# Side-chain preferences at a minibinder interface with an MmcQ/YjbR family protein

The target is an MmcQ/YjbR family DNA-binding protein from an Acidobacteriota bacterium.

Target sequence, possibly a single domain: MGGSRFHEPMGGCSGRRALRHTAYQAGLTTRHGEVQDLLRDLPGILEKPLWGGLTYRYRDRVVFVLTRRARSILLEMKLTEFEADAALRLPGVRPHSFTRLARTGWIGLSITATTPLSRVSDLVDRSYELRVESSSPI

Starting minibinder: MPKTPEEIVEEILRDIFASDENARRRLDGDDRGYVLELLIKILSLPPPEAEARLRETIDFVEDMGMRERSARALYRRMMEQIERQ

Computed backbone of the complex, before any changes:
């Protein structure tokens, strides 16, 4: 009477959710690599691991930190205090989780597979420009 | 009255920076704050994980210009705190 269990689709509700989760994680992995490439292409940048993430250093100063989270990518960077305050209005931008860094203009940008790369590159370029200027010996 | 993890780490770093001027200059401002927060976090970790994270942090501070002798002293003092857990 109840032999239909053998013919049920392999991709029932939990299987379909697992497939969507896997596709999301693949998209997030692709986005992580795209952000890494963006950062690696900046002149004078040295990428080094630290704890479960990646630091990006310019003249021995940490200028970016990139961390893969379960459902997002966190990119930490410094802006001027004024620009950091303005950037908080953008989607995915929040003060740095370390309060002493947030006070000096550090922000976190939460990046998902759908976050426009242009938003990432615009903030990265501005932060990089600031950090290069402050590190210049001349 | 027992010291907080923050007080412990601040005292350790103050002692190190008193004898390592290059580290003091290179790990100033935001970089010092970042290292401080990492070291405080280490004291909240189970000892095996704490030691692994400490080794990474020692490599980081040496890359930032802390002298090898100072980095060894930092490692030793932090391990003393980790082992008291």
């Amino acid at each position: 009477m109840g032999g239909s269990r053998f013919h049920e689709p392999m991709g029932g509700c939990s299987g379909r959710r697992a497939l969507r989760h896997t596709a999301y994680q693949a998209g997030l992995t692709t986005r992580h690599g795209e952000v890494q490439d963006l950062l690696r292409d900046l002149p004078g940048i040295l990428e080094k691991p630290l704890w479960g993430g990646l630091t990006y250093r310019y003249r021995d100063r940490v200028v970016f930190v990139l961390t893969r989270r379960a459902r997002s990518i966190l990119l930490e960077m410094k802006l001027t205090e004024f620009e950091a305050d303005a950037a908080l209005r953008l989607p995915g931008v929040r003060p740095h989780s370390f309060t002493r860094l947030a006070r000096t203009g550090w922000i976190g940008l939460s990046i998902t597979a759908t976050t426009p790369l242009s938003r990432v590159s615009d903030l990265v370029d501005r932060s990089y420009e600031l950090r290069v200027e402050s590190s210049s010996p001349i | 009255m027992p010291k907080t993890p923050e007080e412990i780490v601040e005292e350790i770093l103050r002692d190190i920076f008193a004898s390592d001027e290059n580290a003091r200059r290179r790990l100033d401002g935001d970089d010092r704050g970042y290292v401080l927060e990492l070291l405080i976090k280490i004291l909240s970790l189970p000892p095996p994980e704490a030691e692994a994270r400490l080794r990474e942090t020692i490599d980081f501070v040496e890359d930032m210009g802390m002298r090898e002798r100072s980095a060894r002293a930092l490692y030793r003092r932090m391990m003393e705190q980790i082992e008291r857990q």

All structures and binding outcomes here are predictions, with no experimental measurement behind them.

## Helices 3 and 4 of the binder

The first trial mutates the binder's Tyr34 to Leu in helix 3 and Arg53 to Lys in helix 4, and predicted affinity improves. Tyr34 lies against the target's Leu50, Phe98 and Leu101, of which the smaller leucine keeps only Phe98, while Lys53 rests on the target's Trp51 as the arginine did. Elsewhere, the binder's Glu10 gains a salt bridge to the target's Arg100, and its Asp31 a hydrogen bond to the backbone of the target's Val62. The binder may be seating itself better, although neither mutation can be credited alone. This variant becomes the running best.

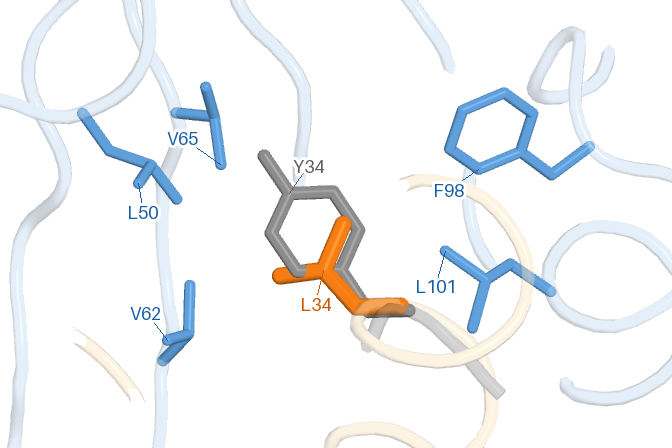
Tyr34 to Leu near Leu50, Phe98 and Leu101, with the old side chain in gray, the new one in orange and target residues in blue. Dashes in these pictures mark polar contacts in a single prediction; the text goes by what most predictions agree on, which may be fewer bonds.

Computed against the running best, the combination of Asp31 to Pro, Leu36 to Ile and Phe60 to Leu is strongly negative for binding. No reliable complex emerges. In the running best, Asp31 pairs with the target's Arg61, Leu36 leans on its Arg100, and Phe60 covers its Leu50, Arg57 and Val62. Proline removes a charge and could distort helix 3, making it a plausible cause, but the effects cannot be separated. All three mutations are discarded.

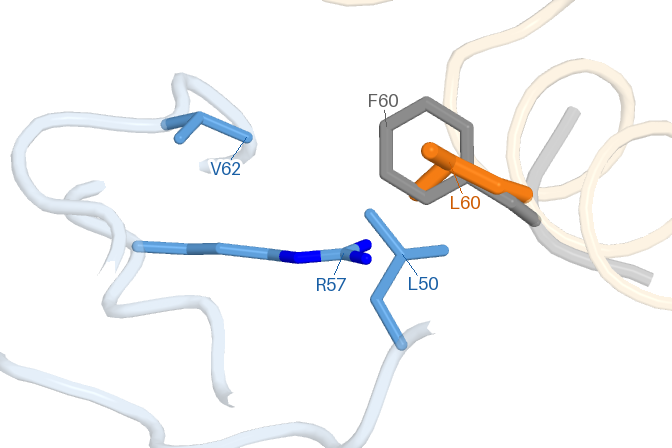
Phe60 to Leu beside the target's Leu50, Arg57 and Val62.

Leu38 to Arg with Phe60 to Asn is likely a large setback. Arg38 still lies against the target's Trp51, while Asn60 touches its Leu50 and hydrogen-bonds to its Arg57 but no longer reaches Val62. Both mutations put polar groups where hydrophobic side chains met the target, and the cost of shedding their water may outweigh the new bond. Neither is retained.

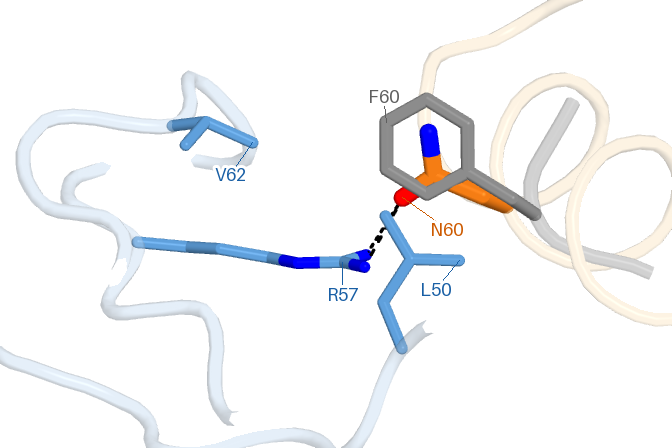
Phe60 to Asn with the target's Leu50, Arg57 and Val62.

## The loop before helix 3 and the interface margins

Carrying Leu27 to Met, the binder is predicted to bind better than the running best. Neither side chain at this loop position makes lasting contact with the target, so the effect appears indirect. Nearby, the binder's Asp28 now packs against the target's Arg61 and its Asp30 forms a salt bridge with the target's Arg131, although some other packing is lost. A repositioned loop could account for the gain. Met27 is carried forward.

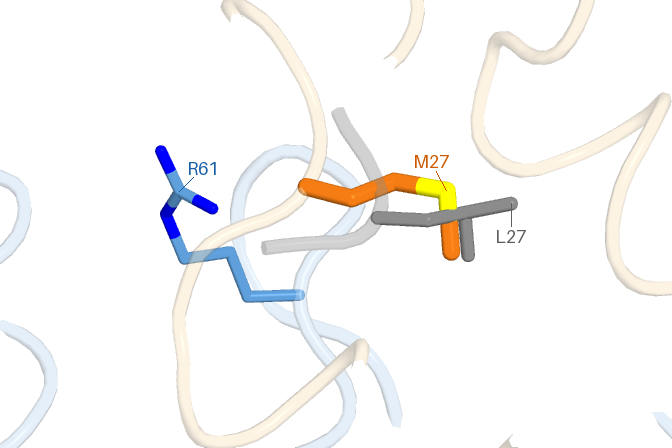
Leu27 to Met near the target's Arg61.

With Leu38 to Phe and Met64 to Tyr, predicted affinity worsens sharply. Phe38 adds the target's Leu50 to the existing contact with Trp51. Met64, in helix 4, rests on the target's Asp60, whereas the tyrosine also reaches Arg61 and hydrogen-bonds to the backbone of Asp60 and Val62. These richer contacts do not explain the loss, though the bulky rings may be hard to accommodate. The running best stands.

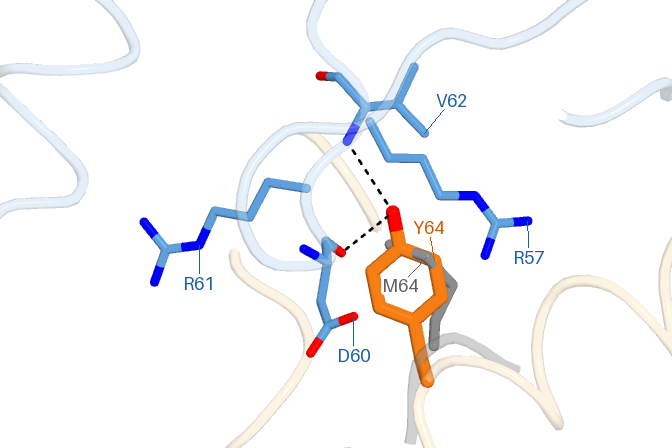
Met64 to Tyr among the target's Arg57, Asp60, Arg61 and Val62.

Compared with the running best, Gly29 to Gln is computed to be flat for binding. This position at the start of helix 3 has no persistent target contact as either residue, so the added side chain presumably stays in solvent. The binder's Met64 slips off the target's Asp60 without evident cost. Gly29 remains.

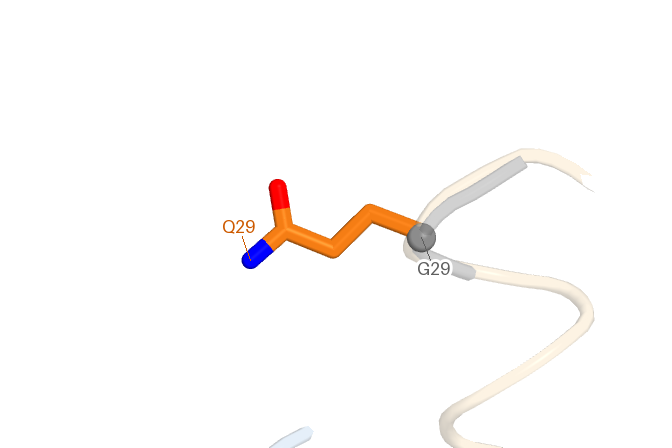
Gly29 to Gln, with no target residue close enough to be drawn.

Glu37 to Ala together with Lys41 to Arg, both in helix 3, is likely to make little difference. Alanine still touches the target's Phe98, suggesting that this contact needs only the base of the side chain. Arginine, like lysine, offers a long, positively charged side chain to the target's Trp51. The pair is not adopted.

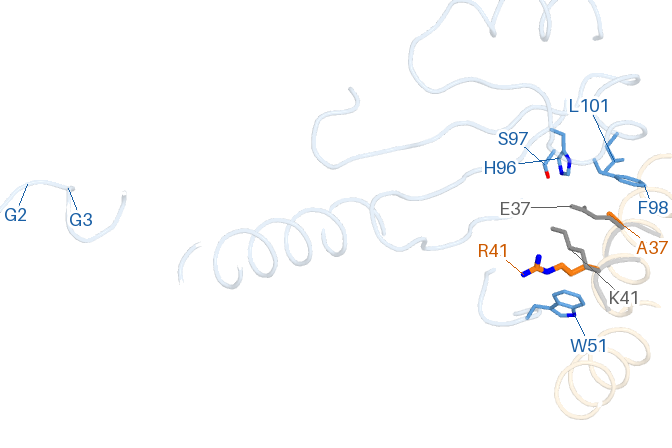
Glu37 to Ala and Lys41 to Arg near the target's Trp51, His96 and Phe98.

Carrying Glu10 to Gln and Glu37 to Ala, the binder is expected to bind much like the running best. In helix 1, the salt bridge from Glu10 to the target's Arg100 dwindles to a marginal contact, while Ala37 again meets the target's Phe98. The binder's Lys53 gains a backbone hydrogen bond with the target's Trp51. The salt bridge thus seems dispensable, unless other changes offset its loss. Neither mutation is kept.

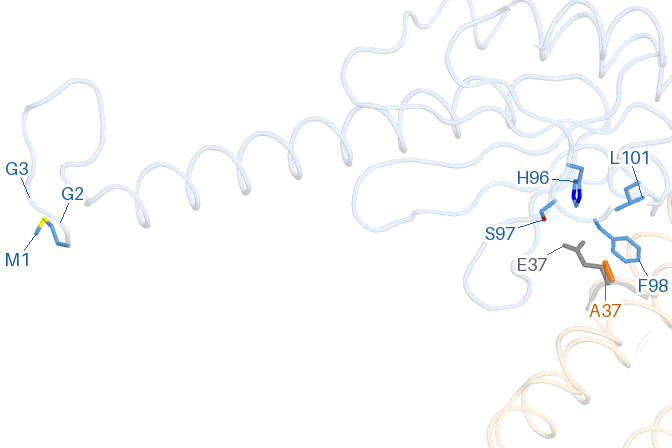
Glu37 to Ala beside the target's His96, Ser97, Phe98 and Leu101.

Mutating Arg26 to Tyr, in helix 2, lowers predicted affinity. The arginine forms a salt bridge with Asp60 in a target loop, whereas the uncharged tyrosine finds no stable partner. The binder's Arg25 picks up a hydrogen bond to the backbone of that aspartate, but its Arg32 comes close to the target's like-charged Arg100. Lost attraction and added repulsion may both contribute, and Arg26 stays.

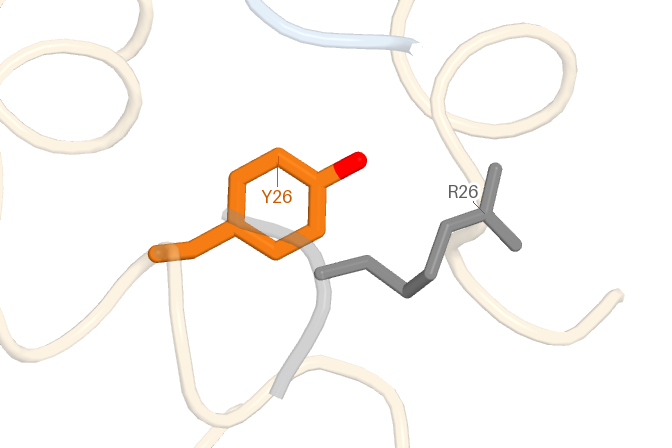
Arg26 to Tyr, with the earlier binder laid onto the new pose and no target residue close enough to be drawn.

## The surfaces around the target's Leu101, Val62 and Trp51

Set against the running best, Leu34 to Glu is computed to be strongly negative for binding. At this stage Leu34 sits against the target's Val62 and Leu101, and with glutamate there the complex cannot be placed with confidence. A carboxylate is costly to bury among aliphatic side chains, which probably explains the result. The mutation is rejected.

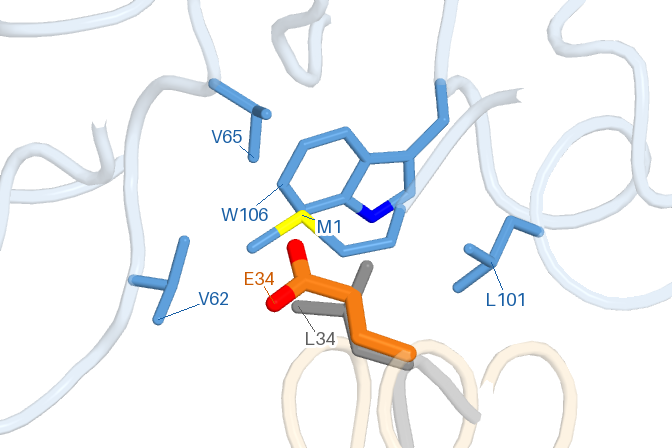
Leu34 to Glu, laid onto the earlier design's pose, near the target's Val62, Leu101 and Trp106.

Leu34 to Lys is likely a setback. The lysine forms a salt bridge with the target's Glu76 but gives up the packing on Val62 and Leu101. Having an oppositely charged partner may be why it fares less badly than glutamate, yet the site appears to prefer a hydrophobic residue to either charge. Leu34 is retained.

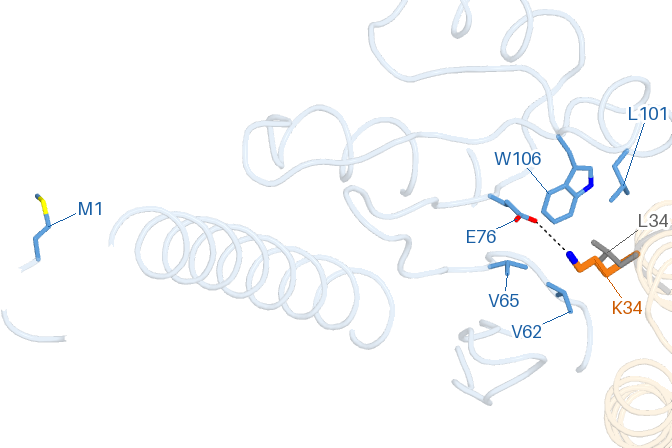
Leu34 to Lys with the target's Val62, Glu76, Leu101 and Trp106.

Carrying Arg26 to Gln, Gly33 to Val and Lys53 to Tyr, the binder is predicted to bind far worse than the running best. No dependable pose is found. Glutamine cannot reproduce the salt bridge to the target's Asp60, and tyrosine brings a rigid ring where lysine lay along its Trp51. Valine, whose branched side chain suits helices poorly, replaces a glycine that only grazes the target's Phe98 and Leu101. Any of these could contribute, and none is kept.

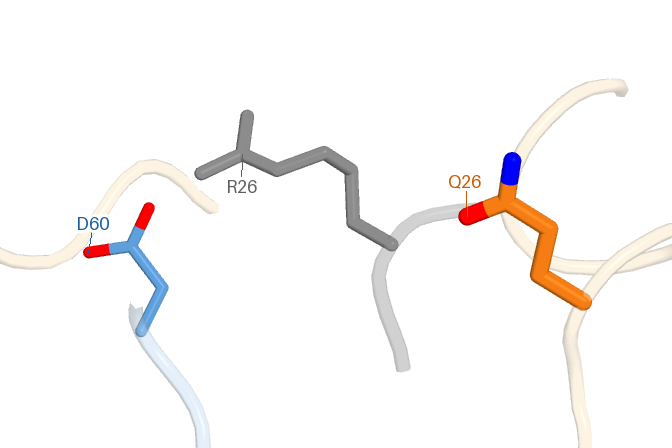
Arg26 to Gln, laid onto the earlier design's pose, beside the target's Asp60.

With Lys41 to Gln and Met64 to Asp, predicted affinity falls steeply. Again the binding arrangement is too uncertain to interpret. Glutamine removes the positive charge beside the target's Trp51, while aspartate puts a negative charge where methionine touched the target's Asp60. Repulsion between the aspartates is plausible but is not tested alone. The running best is unchanged.

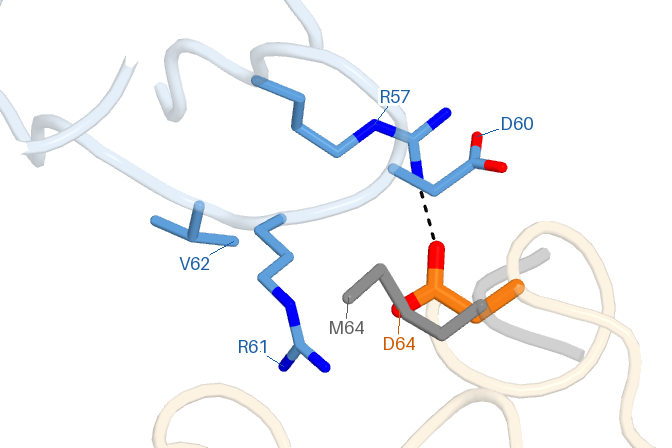
Met64 to Asp near the target's Arg57, Asp60, Arg61 and Val62.

Computed against the running best, Gly33 to Leu, Lys41 to Arg and Phe60 to Leu are together positive for binding. Leu33 packs against the target's Arg100 and Leu101, apparently filling space that glycine left empty, and leucine also favors a helix. Arg41 stays on the target's Trp51, while Leu60 only brushes the Leu50, Arg57 and Val62 that phenylalanine covered. The new packing at position 33 is an appealing explanation, though it is not isolated. Leu60 is tolerated here, which points suspicion in the second trial toward Pro31 or Ile36. All three mutations enter the running best.

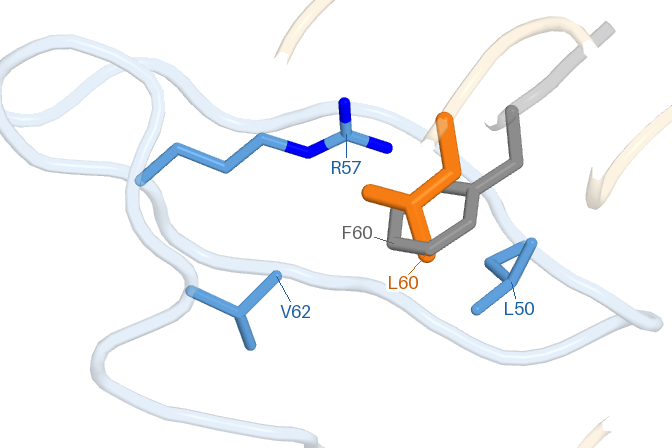
Phe60 to Leu facing the target's Leu50, Arg57 and Val62.

Reverting Arg41 to Lys is likely neutral for binding. Both side chains lie against the target's Trp51 and appear interchangeable there. The preceding gain therefore probably comes from Leu33, Leu60 or both. The running best keeps Arg41.

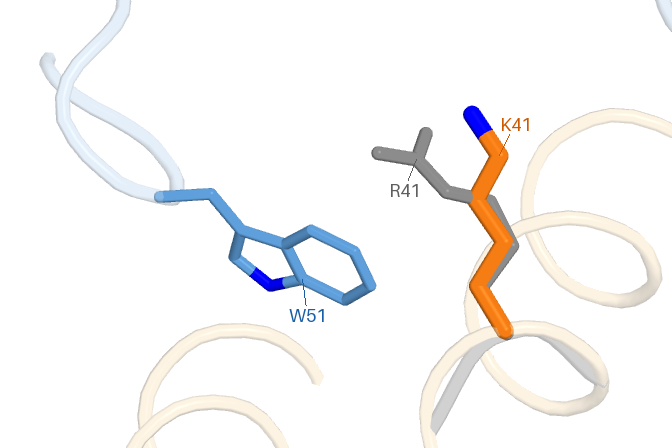
Arg41 to Lys against the target's Trp51.

Carrying Leu60 to His, the binder is expected to bind far worse than the running best. Histidine packs on the target's Leu50 and hydrogen-bonds to its Arg57, while the backbone bond between the binder's Lys53 and the target's Trp51 disappears. Asparagine made the same contacts at this position in another poorly performing variant. A polar group seems unwelcome here even when it finds a partner, and Leu60 stays.

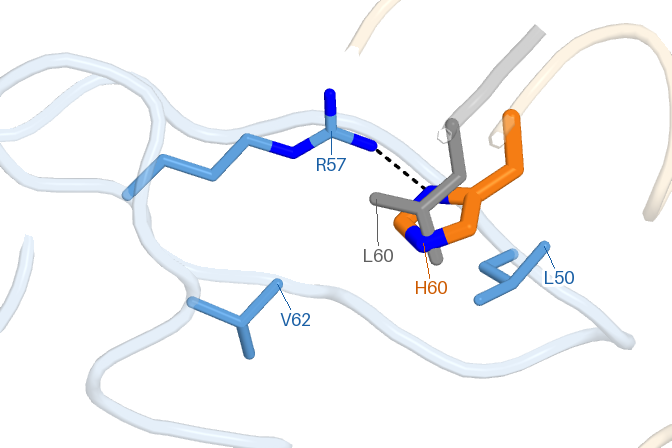
Leu60 to His with the target's Leu50, Arg57 and Val62.

## The interface as a whole

The best design overall comes from the fourteenth trial and differs from the start by Met27, Leu33, Leu34, Arg41, Lys53 and Leu60. It is predicted to bind far better than the starting minibinder, through a confidently modelled interface.

Final sequence: MPKTPEEIVEEILRDIFASDENARRRMDGDDRLLVLELLIRILSLPPPEAEAKLRETIDLVEDMGMRERSARALYRRMMEQIERQ

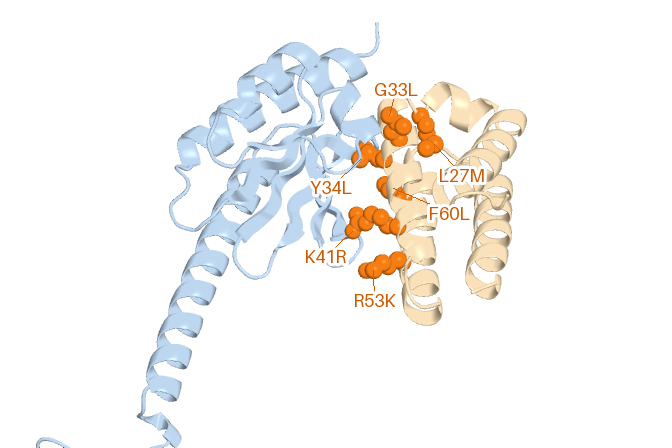
The final complex, with the target in pale blue, the binder in pale orange and side chains that differ from the start as orange spheres.

The predictions favor a hydrophobic center bordered by complementary charges. The binder's Leu33 and Leu34 cover the target's Leu101, with Leu34 also reaching Val62 and Trp106, while binder residues 36, 37 and 40 meet the target's Phe98. The target's Trp51 is surrounded by the binder's Leu38, Ile42, Lys53, Glu56, Thr57 and either arginine or lysine at position 41. Binder position 60 appears to need a nonpolar side chain, though not an aromatic one, and methionine is favored over leucine at position 27.

At the border, the models support pairing the binder's Arg26 with the target's Asp60. Acidic binder residues meet the target's basic ones: Asp28 with Arg61, Asp30 with Lys78 and Arg131, Asp63 with Lys48 and Arg57, and Glu6 and Glu10 with Arg100. Of these, only Glu10 is varied, and like positions 29 and 37 it appears tolerant.

The predictions most clearly disfavor a charge at binder position 34, a polar residue at 60 and replacement of Arg26 with tyrosine. Proline at 31, valine at 33 and the substitutions tried at 38 and 64 are also suspect, although each appears only alongside other mutations. On this surface, a new hydrogen bond or salt bridge is not predicted to repay the loss of hydrophobic character at the center.